Fitting a minibinder to a bacterial flavin reductase family protein

An exposed strand edge poses an awkward chemical problem. Its backbone offers hydrogen bonds to a partner, but water already satisfies them, and the side chains around it mix greasy patches with charges of both signs. A binder has to repay the cost of displacing that water while accommodating each of these neighbors. The target here, a bacterial protein of the flavin reductase family, presented such an edge beside a short helix and some loops.

Target sequence: MSAQPLTHPTVPPDVHLDLRTAFGQAAASTWVVTGSGERGPVGFTAISIISVSLTPPLVSFNISKNSSSLVTLAHTGRAALHLLGEGQEALAQRFARDRSKRFVDDDVWAYDDHGLPRLRDVRVRLITRVQDLVDAGDSFVTIARVEHATTVPGRPLLHHAGAYAPLATPTTAGA

Starting binder, 63 residues: MEERIERALRRRARRFIRRLRKRSDWSPEAVNLHFDPDQGTMILTIRRSDSSLVRIIFSPDPR

Computed backbone of the complex, before any changes:
């Protein structure tokens, strides 16, 4: 596979695989993955949740090898997955950036009956058991079996080109 | 060779185990490493006190 050279009149840049640019064009739903172990709750924002199988009910998601949540998820084998909705941009940023503030004692979250953090007002919540962590470069691909799912209708929060936005309402207003 | 692949994957699995151990609260019932020669993978299996298993599967890097 060869990269397509840029057609500049003076100085072409070195062209390497630029997956950041390619993935920047793809829209993705925005999720938060949570878990809990002996050292307390963990969680991170994820844009890689994929349905893998309906029977058995399997999903996948990526977790960076450097993630502070990786050890807890590998250790406990439990994860809750939360599809964020319209208006939850700040929640997505909270779990993407400032680790020290993710689980402050406020009304954003509480432990559920399984001891997993639950985030309020999400569109979908999947309670899962981690089955496999598959080594894939700088990440693991996690395969998890869904044990319970709840769904509340509403517009999902999307991630596109480094920004969060709700799924647009269909309108007749032009582009 | 399979031996070279197995040694490299064993080193990667051992680094991952050291990272798990740094948490000091890690106390699995069993930890097993198994090389699968058919797939060329190293499988780390962690059995927890509730009898559940987590598998971590290490694959060789592409050439």
């Amino acid at each position: 596979m060869s990269a397509q050279p840029l057609t500049h009149p003076t100085v072409p840049p070195d062209v390497h695989l630029d997956l950041r640019t390619a993935f920047g064009q793809a829209a993705a739903s925005t999720w938060v993955v949570t878990g809990s172990g002996e050292r307390g709750p963990v969680g991170f924002t994820a844009i890689s949740i994929i349905s893998v199988s309906l029977t058995p009910p399997l999903v996948s998601f990526n977790i960076s090898k450097n993630s502070s949540s990786l050890v807890t998820l590998a250790h406990t084998g439990r994860a809750a997955l939360h599809l964020l909705g319209e208006g939850q941009e700040a929640l997505a940023q909270r779990f993407a950036r400032d680790r020290s503030k993710r689980f402050v004692d406020d009304d954003v979250w509480a432990y559920d009956d399984h001891g997993l953090p639950r985030l309020r007002d999400v569109r979908v919540r999947l309670i899962t058991r981690v089955q496999d962590l598959v080594d894939a470069g700088d990440s693991f691909v996690t395969i998890a079996r869904v044990e319970h799912a709840t769904t509340v209708p509403g517009r999902p929060l999307l991630h596109h080109a480094g920004a969060y936005a709700p799924l647009a309402t269909p309108t007749t207003a032009g582009a | 060779m399979e031996e070279r692949i197995e040694r490299a994957l064993r080193r990667r699995a051992r680094r991952f185990i050291r990272r798990l151990r740094k948490r000091s609260d890690w106390s699995p019932e069993a930890v097993n490493l198994h090389f699968d020669p058919d797939q060329g993978t190293m499988i780390l299996t962690i059995r927890r006190s509730d009898s559940s298993l987590v598998r971590i599967i290490f694959s060789p890097d592409p050439r």

Every structure and outcome below came from a computer model's picture of the interface, and none from an experiment.

In the starting design, the binder's third strand paired with the target's edge, R55 and I57 forming backbone hydrogen bonds along target Q131, L133 and D135. Binder F16, I56 and F58 gathered around target F140, while the binder's first helix and the loop after it lay against target L70, V71 and H75. Each new design was made from the best one so far, called the template, and compared with it.

The first design carried S52Y and ranked about level with the template. Binder S52, on the third strand, had only grazed target R129. Tyrosine rested against that arginine, as aromatic rings often do, and binder F16 picked up a contact with target A74. The added contact brought no predicted advantage, so the template stayed.

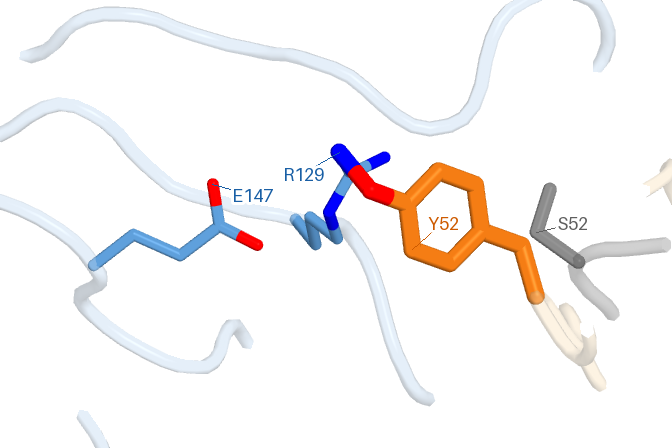
S52Y is shown near target R129 and E147, with the old side chain in gray, the new one in orange and target residues in blue. Only one of the repeated predictions is pictured each time, with dashes for its possible hydrogen bonds; the text counts only contacts that most of the models share.

With I57R, the design was expected to be a weaker binder. Binder I57 had paired its backbone with target L133 and D135 while its side chain lay on V134. The arginine variant could not be placed reliably on the target. Isoleucine is hydrophobic and favors strands, so a flexible, charged replacement probably suited neither the valine nor the pairing.

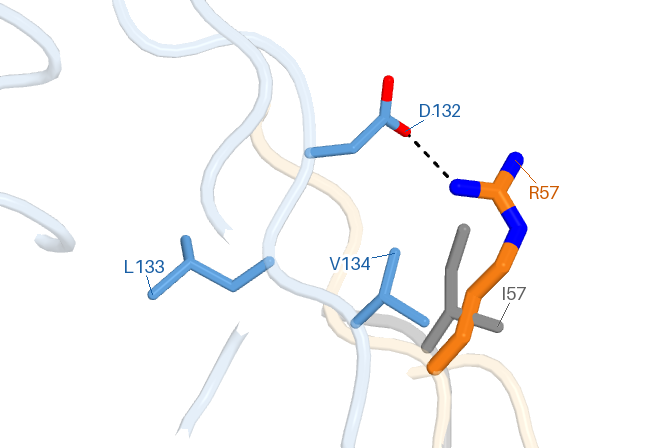
I57R is shown with target D132, L133 and V134.

R19E and W26Y together ranked lower. From the first helix, binder R19 had hydrogen bonded to the backbone of target K65 and S67, whereas glutamate merely brushed V71. Glutamate cannot donate hydrogen bonds to backbone carbonyls, which may explain the decline. In the loop, tyrosine kept the tryptophan's contact with target H75. Binder L20 and S24 also settled against H75, but R23 lost its backbone hydrogen bond to target R39. Neither edit was tested alone, and neither was kept.

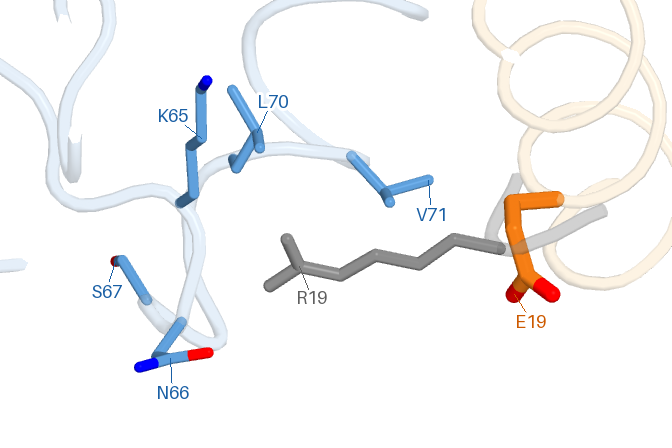
R19E is shown with target K65, N66, S67, L70 and V71.

A design combining R23G, L53N and R55F was also predicted to bind more weakly. Binder R23, at the end of the first helix, had touched target V71 and hydrogen bonded with R39 and S68. Glycine left almost nothing there and may have loosened the helix. On the third strand, F55 kept the backbone pairing but gave up the salt bridge to target D132, while position 53 remained marginal. The loss could not be assigned to any one edit.

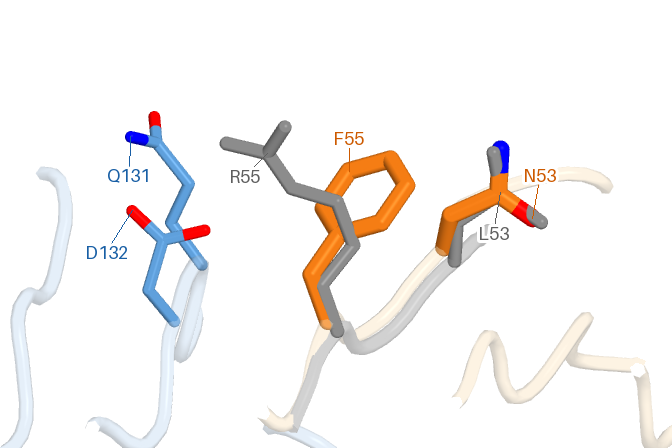
R55F and L53N are shown with target Q131 and D132.

R23I, R48F and R55A ranked far below the template. The model found no dependable placement for this binder, so there were no new contacts to read. Three arginines had gone at once: one beside target V71, one on the second strand lying against target T76 and G77, and one paired with target D132. Stripping polar groups from such separate regions may have been too much in combination.

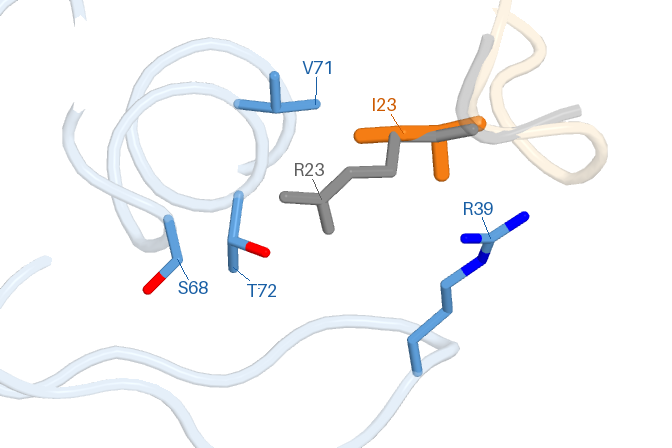
R23I, laid onto the template's pose, is shown with target R39, S68, V71 and T72.

D25W gave an expected weaker binder. Binder D25 sat in the loop close to target E38, an apparently unfavorable meeting of acids. Tryptophan removed that pairing and spread over target E38, R39, V71 and H75, yet binder R23 lost its backbone hydrogen bond to R39. The bulky ring may have disturbed the loop, or aspartate may have helped shape the turn. More contact did not mean a higher rank.

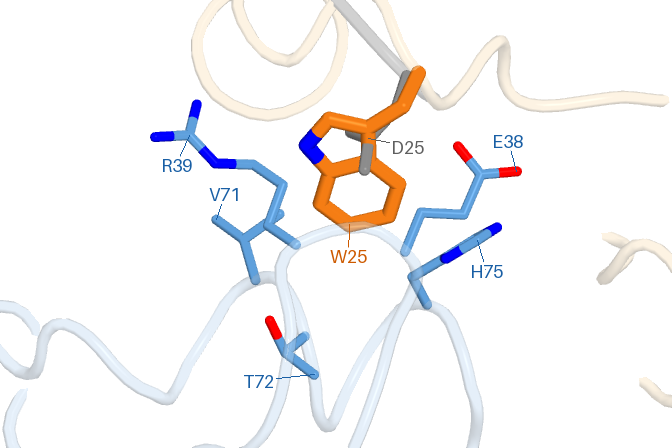
D25W is shown with target E38, R39, V71, T72 and H75.

The design with R23E and S52D was expected to be a stronger binder. Binder R23 had held a positive charge near target R39. Glutamate removed that repulsion and kept both the backbone hydrogen bond to R39 and the contact with V71, although the bond to S68 went. D52 only skimmed target R129, and binder V54 came to rest on target V130. Both edits put acids near target arginines, so a better charge match was a plausible cause, though their shares were unknown. This design became the template.

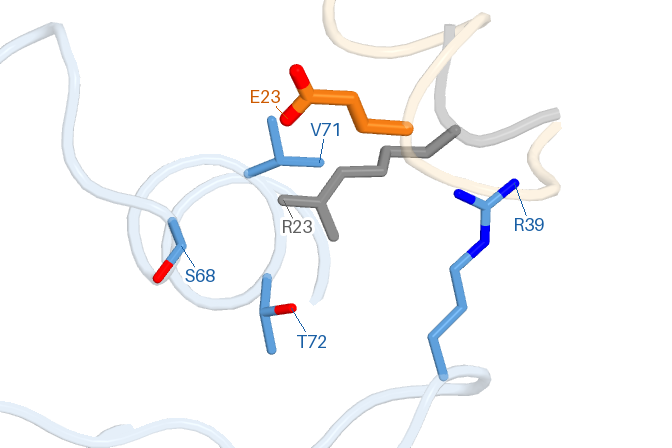
R23E is shown with target R39, S68, V71 and T72.

S24A, W26Q and S59K ranked higher than that new template. In the loop after the first helix, alanine nestled against target H75, which serine had scarcely reached. Q26 traded the tryptophan's packing on H75 for backbone hydrogen bonds with target E38 and H75, and binder P28 moved against the histidine. Just beyond the third strand, K59 lay along target D135 and made a backbone hydrogen bond to it. A closer-fitting loop and extended strand contact could each have helped. All three edits were carried forward, and in this template binder D52 formed a salt bridge with target R129.

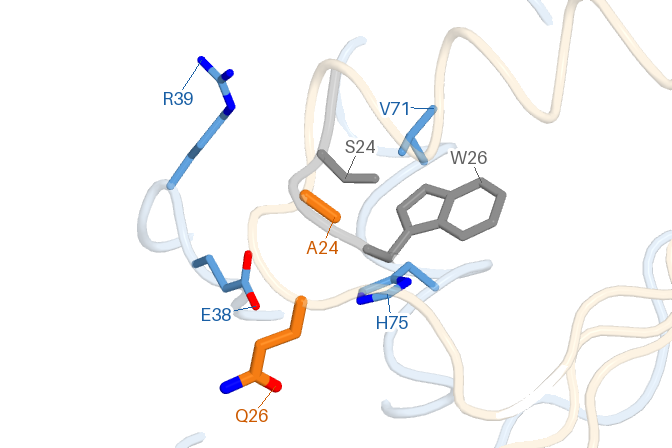
W26Q and S24A are shown with target E38, R39, V71 and H75.

A24D, Q26D and R55Y produced a much weaker binder by prediction. D24 hydrogen bonded to target H75 but brought a negative charge close to target E38, and D26 lost the glutamine's hydrogen bonds. With D25 between them, the loop now presented a run of acids to an acidic neighbor, a likely penalty. Y55 kept the strand pairing without the salt bridge to target D132, and binder V54 slipped off target V130. A new salt bridge from binder E23 to target R39 did not rescue the design.

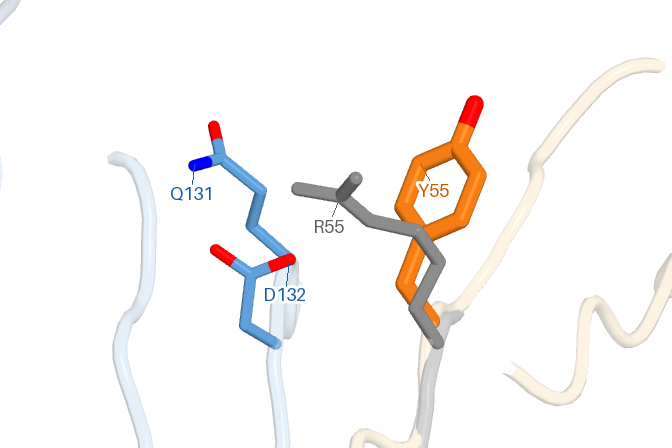
R55Y is shown with target Q131 and D132.

D52E with L53F left the ranking essentially unchanged. The longer glutamate lost the salt bridge that D52 had made with target R129, while phenylalanine, like leucine before it, hardly met target V130 and Q131. Binder V54 gained a contact with target A74. Either the salt bridge was worth little or other changes offset it, and the template was retained.

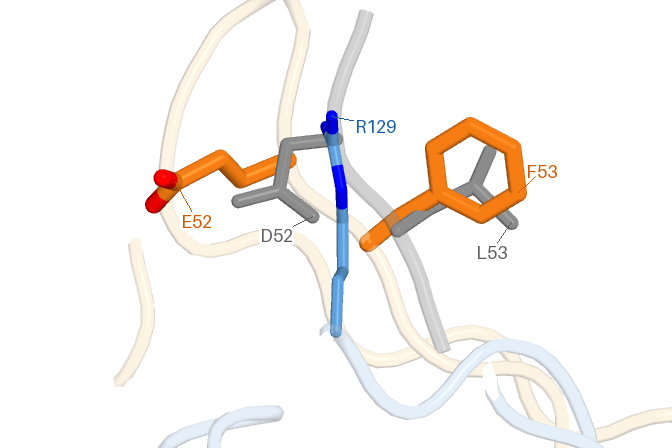
D52E and L53F are shown with target R129.

R12H and P28T likewise ranked alongside the template. Binder R12, on the first helix, had formed a salt bridge with target D135 while sitting near the like-charged K65. Histidine made no lasting contact, so an attraction and a repulsion vanished together and may have canceled. T28 let go of target H75, and binder Q26 lost its backbone hydrogen bonds, suggesting that those loop contacts were dispensable. The edits were not adopted.

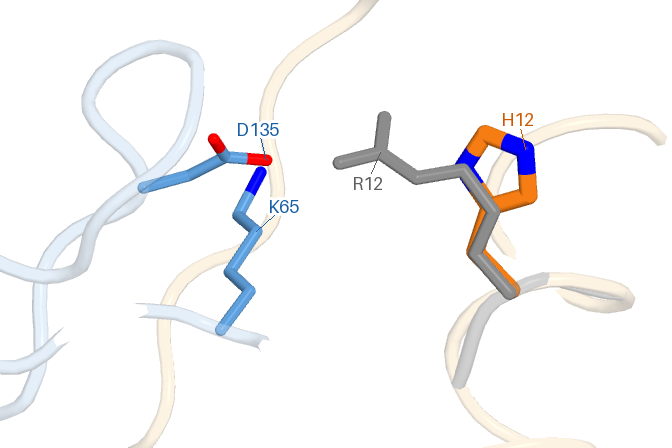
R12H is shown with target K65 and D135.

R48H made no clear difference to predicted binding. In the template, binder R48 lay against target T76 and hydrogen bonded to its backbone, with target R129 uncomfortably near. Histidine kept the packing, bonded to the backbone of target H75 instead and avoided the like charge, while binder Q26 lost its bond to H75. Either polar side chain seemed able to serve this end of the target helix, and arginine stayed.

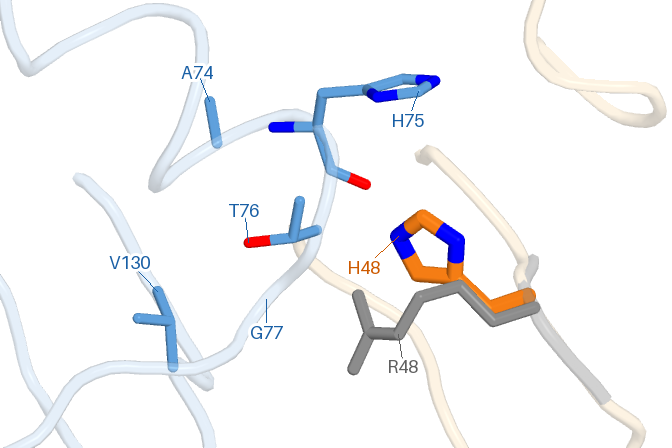
R48H is shown with target A74, H75, T76, G77 and V130.

The pair L20D and P28V ranked much lower, with no trustworthy bound arrangement. Binder L20 had rested on target V71 and P28 on target H75. Since the similarly shaped threonine had been tolerated at 28, suspicion fell on aspartate, which put a charge on a hydrophobic contact and is also a poor helix former. That remained an inference, as the edits came together.

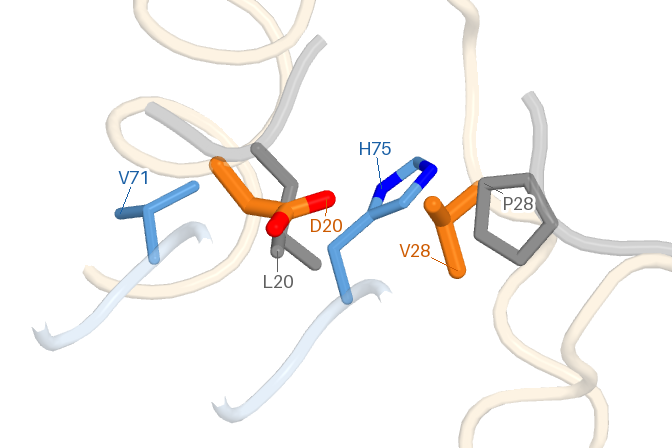
L20D and P28V are shown with target V71 and H75.

V54T was expected to strengthen binding. Binder V54, on the third strand, had simply leaned on target V130. Threonine has nearly the same branched shape and kept that contact, while its hydroxyl added a hydrogen bond to the backbone of V130. It probably satisfied a polar group on the strand edge that valine could only cover. Binder R19 lost its bond to target S67 and Q26 its bond to target H75, but the design still ranked higher and became the template, with the gain traceable to one edit.

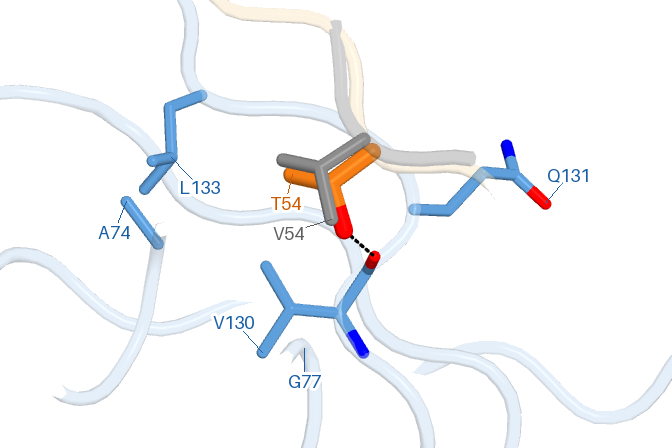
V54T is shown with target A74, G77, V130, Q131 and L133.

K22E, P28L and H34E came out roughly even with this template. Binder K22, in the first helix, had made a backbone hydrogen bond to target R39. Glutamate made only glancing contact, despite its complementary charge. Leucine took over the proline's place against target H75, and position 34, on the first strand, had no persistent contact before or after. None of these edits was retained.

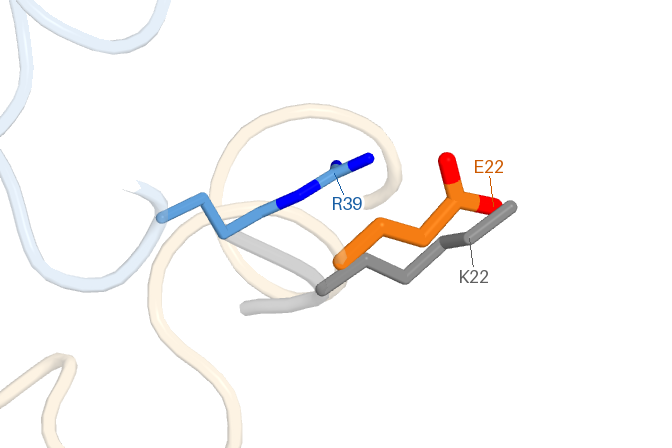
K22E is shown with target R39.

For L20K, R48F and L53I, the prediction was a far weaker binder that could not be docked with confidence. Binder L20 had by then been lying against target H75, and R48 had hydrogen bonded to the backbone of target H75 and T76. Lysine charged the first contact, and phenylalanine could not supply the bonds of the second. Both positions had figured in earlier large drops, so either could have been responsible. The peripheral position 53 seemed a less likely cause.

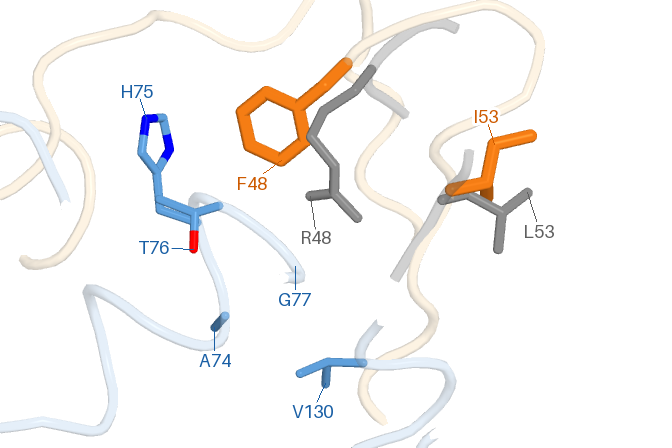
R48F and L53I, laid onto the template's pose, are shown with target A74, H75, T76, G77 and V130.

R55N ranked about the same as the template and was not adopted. Asparagine preserved the backbone pairing with target Q131 and L133 but dropped the salt bridge to D132. That bridge therefore appeared dispensable, and its loss alone was a poor explanation for the lower ranks of designs carrying F55, A55 or Y55. Their companion edits, or the character of those side chains, probably mattered more.

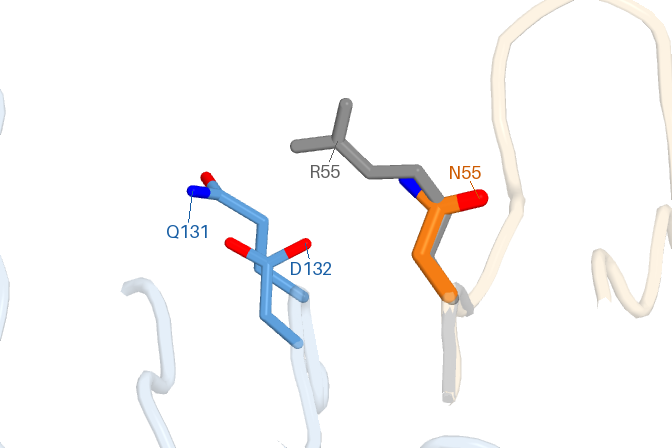
R55N is shown with target Q131 and D132.

The best design overall was the template established by V54T, which also carried R23E, S24A, W26Q, S52D and S59K. It ranked far above the start, and its interface was predicted with confidence.

Final binder: MEERIERALRRRARRFIRRLRKEADQSPEAVNLHFDPDQGTMILTIRRSDSDLTRIIFKPDPR

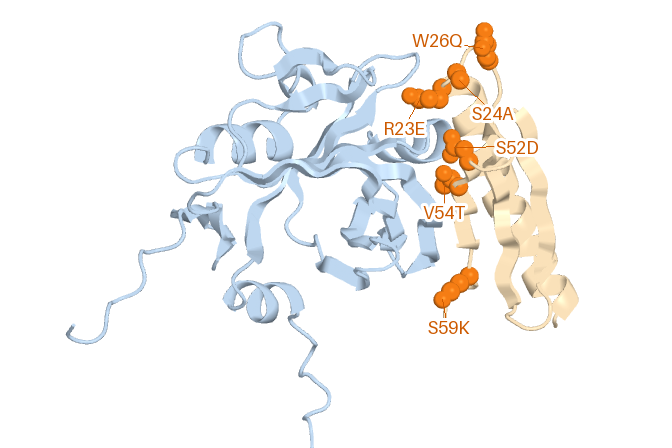
The whole final complex is shown with the target in pale blue, the binder in pale orange and the side chains that differ from the start as orange spheres.

For this target, the predictions favored a binder strand paired along the edge from V130 to D135. Binder T54 supplied a branched shape with a hydroxyl for the target backbone, I56 covered target L133 and F140, and I57 covered target V134. Position 55 contributed through its backbone and accepted arginine or asparagine. Against the target helix, the favored designs kept hydrophobic F16 and L20 and a hydrogen bond donor, arginine or histidine, at 48. Acids at binder 23 and 52, near target R39 and R129, were favored as a pair, and A24, Q26 and K59 as a group.

The predictions argued against arginine at 57 and tryptophan at 25. Less directly, because the edits came in combinations, they disfavored a charge at 20, phenylalanine at 48, glutamate at 19 and additional loop acids facing target E38. Extra bulk and individual salt bridges were unreliable guides, and the clearest predicted gain from a single edit came from keeping a side chain's shape while giving the target backbone a hydrogen bond partner.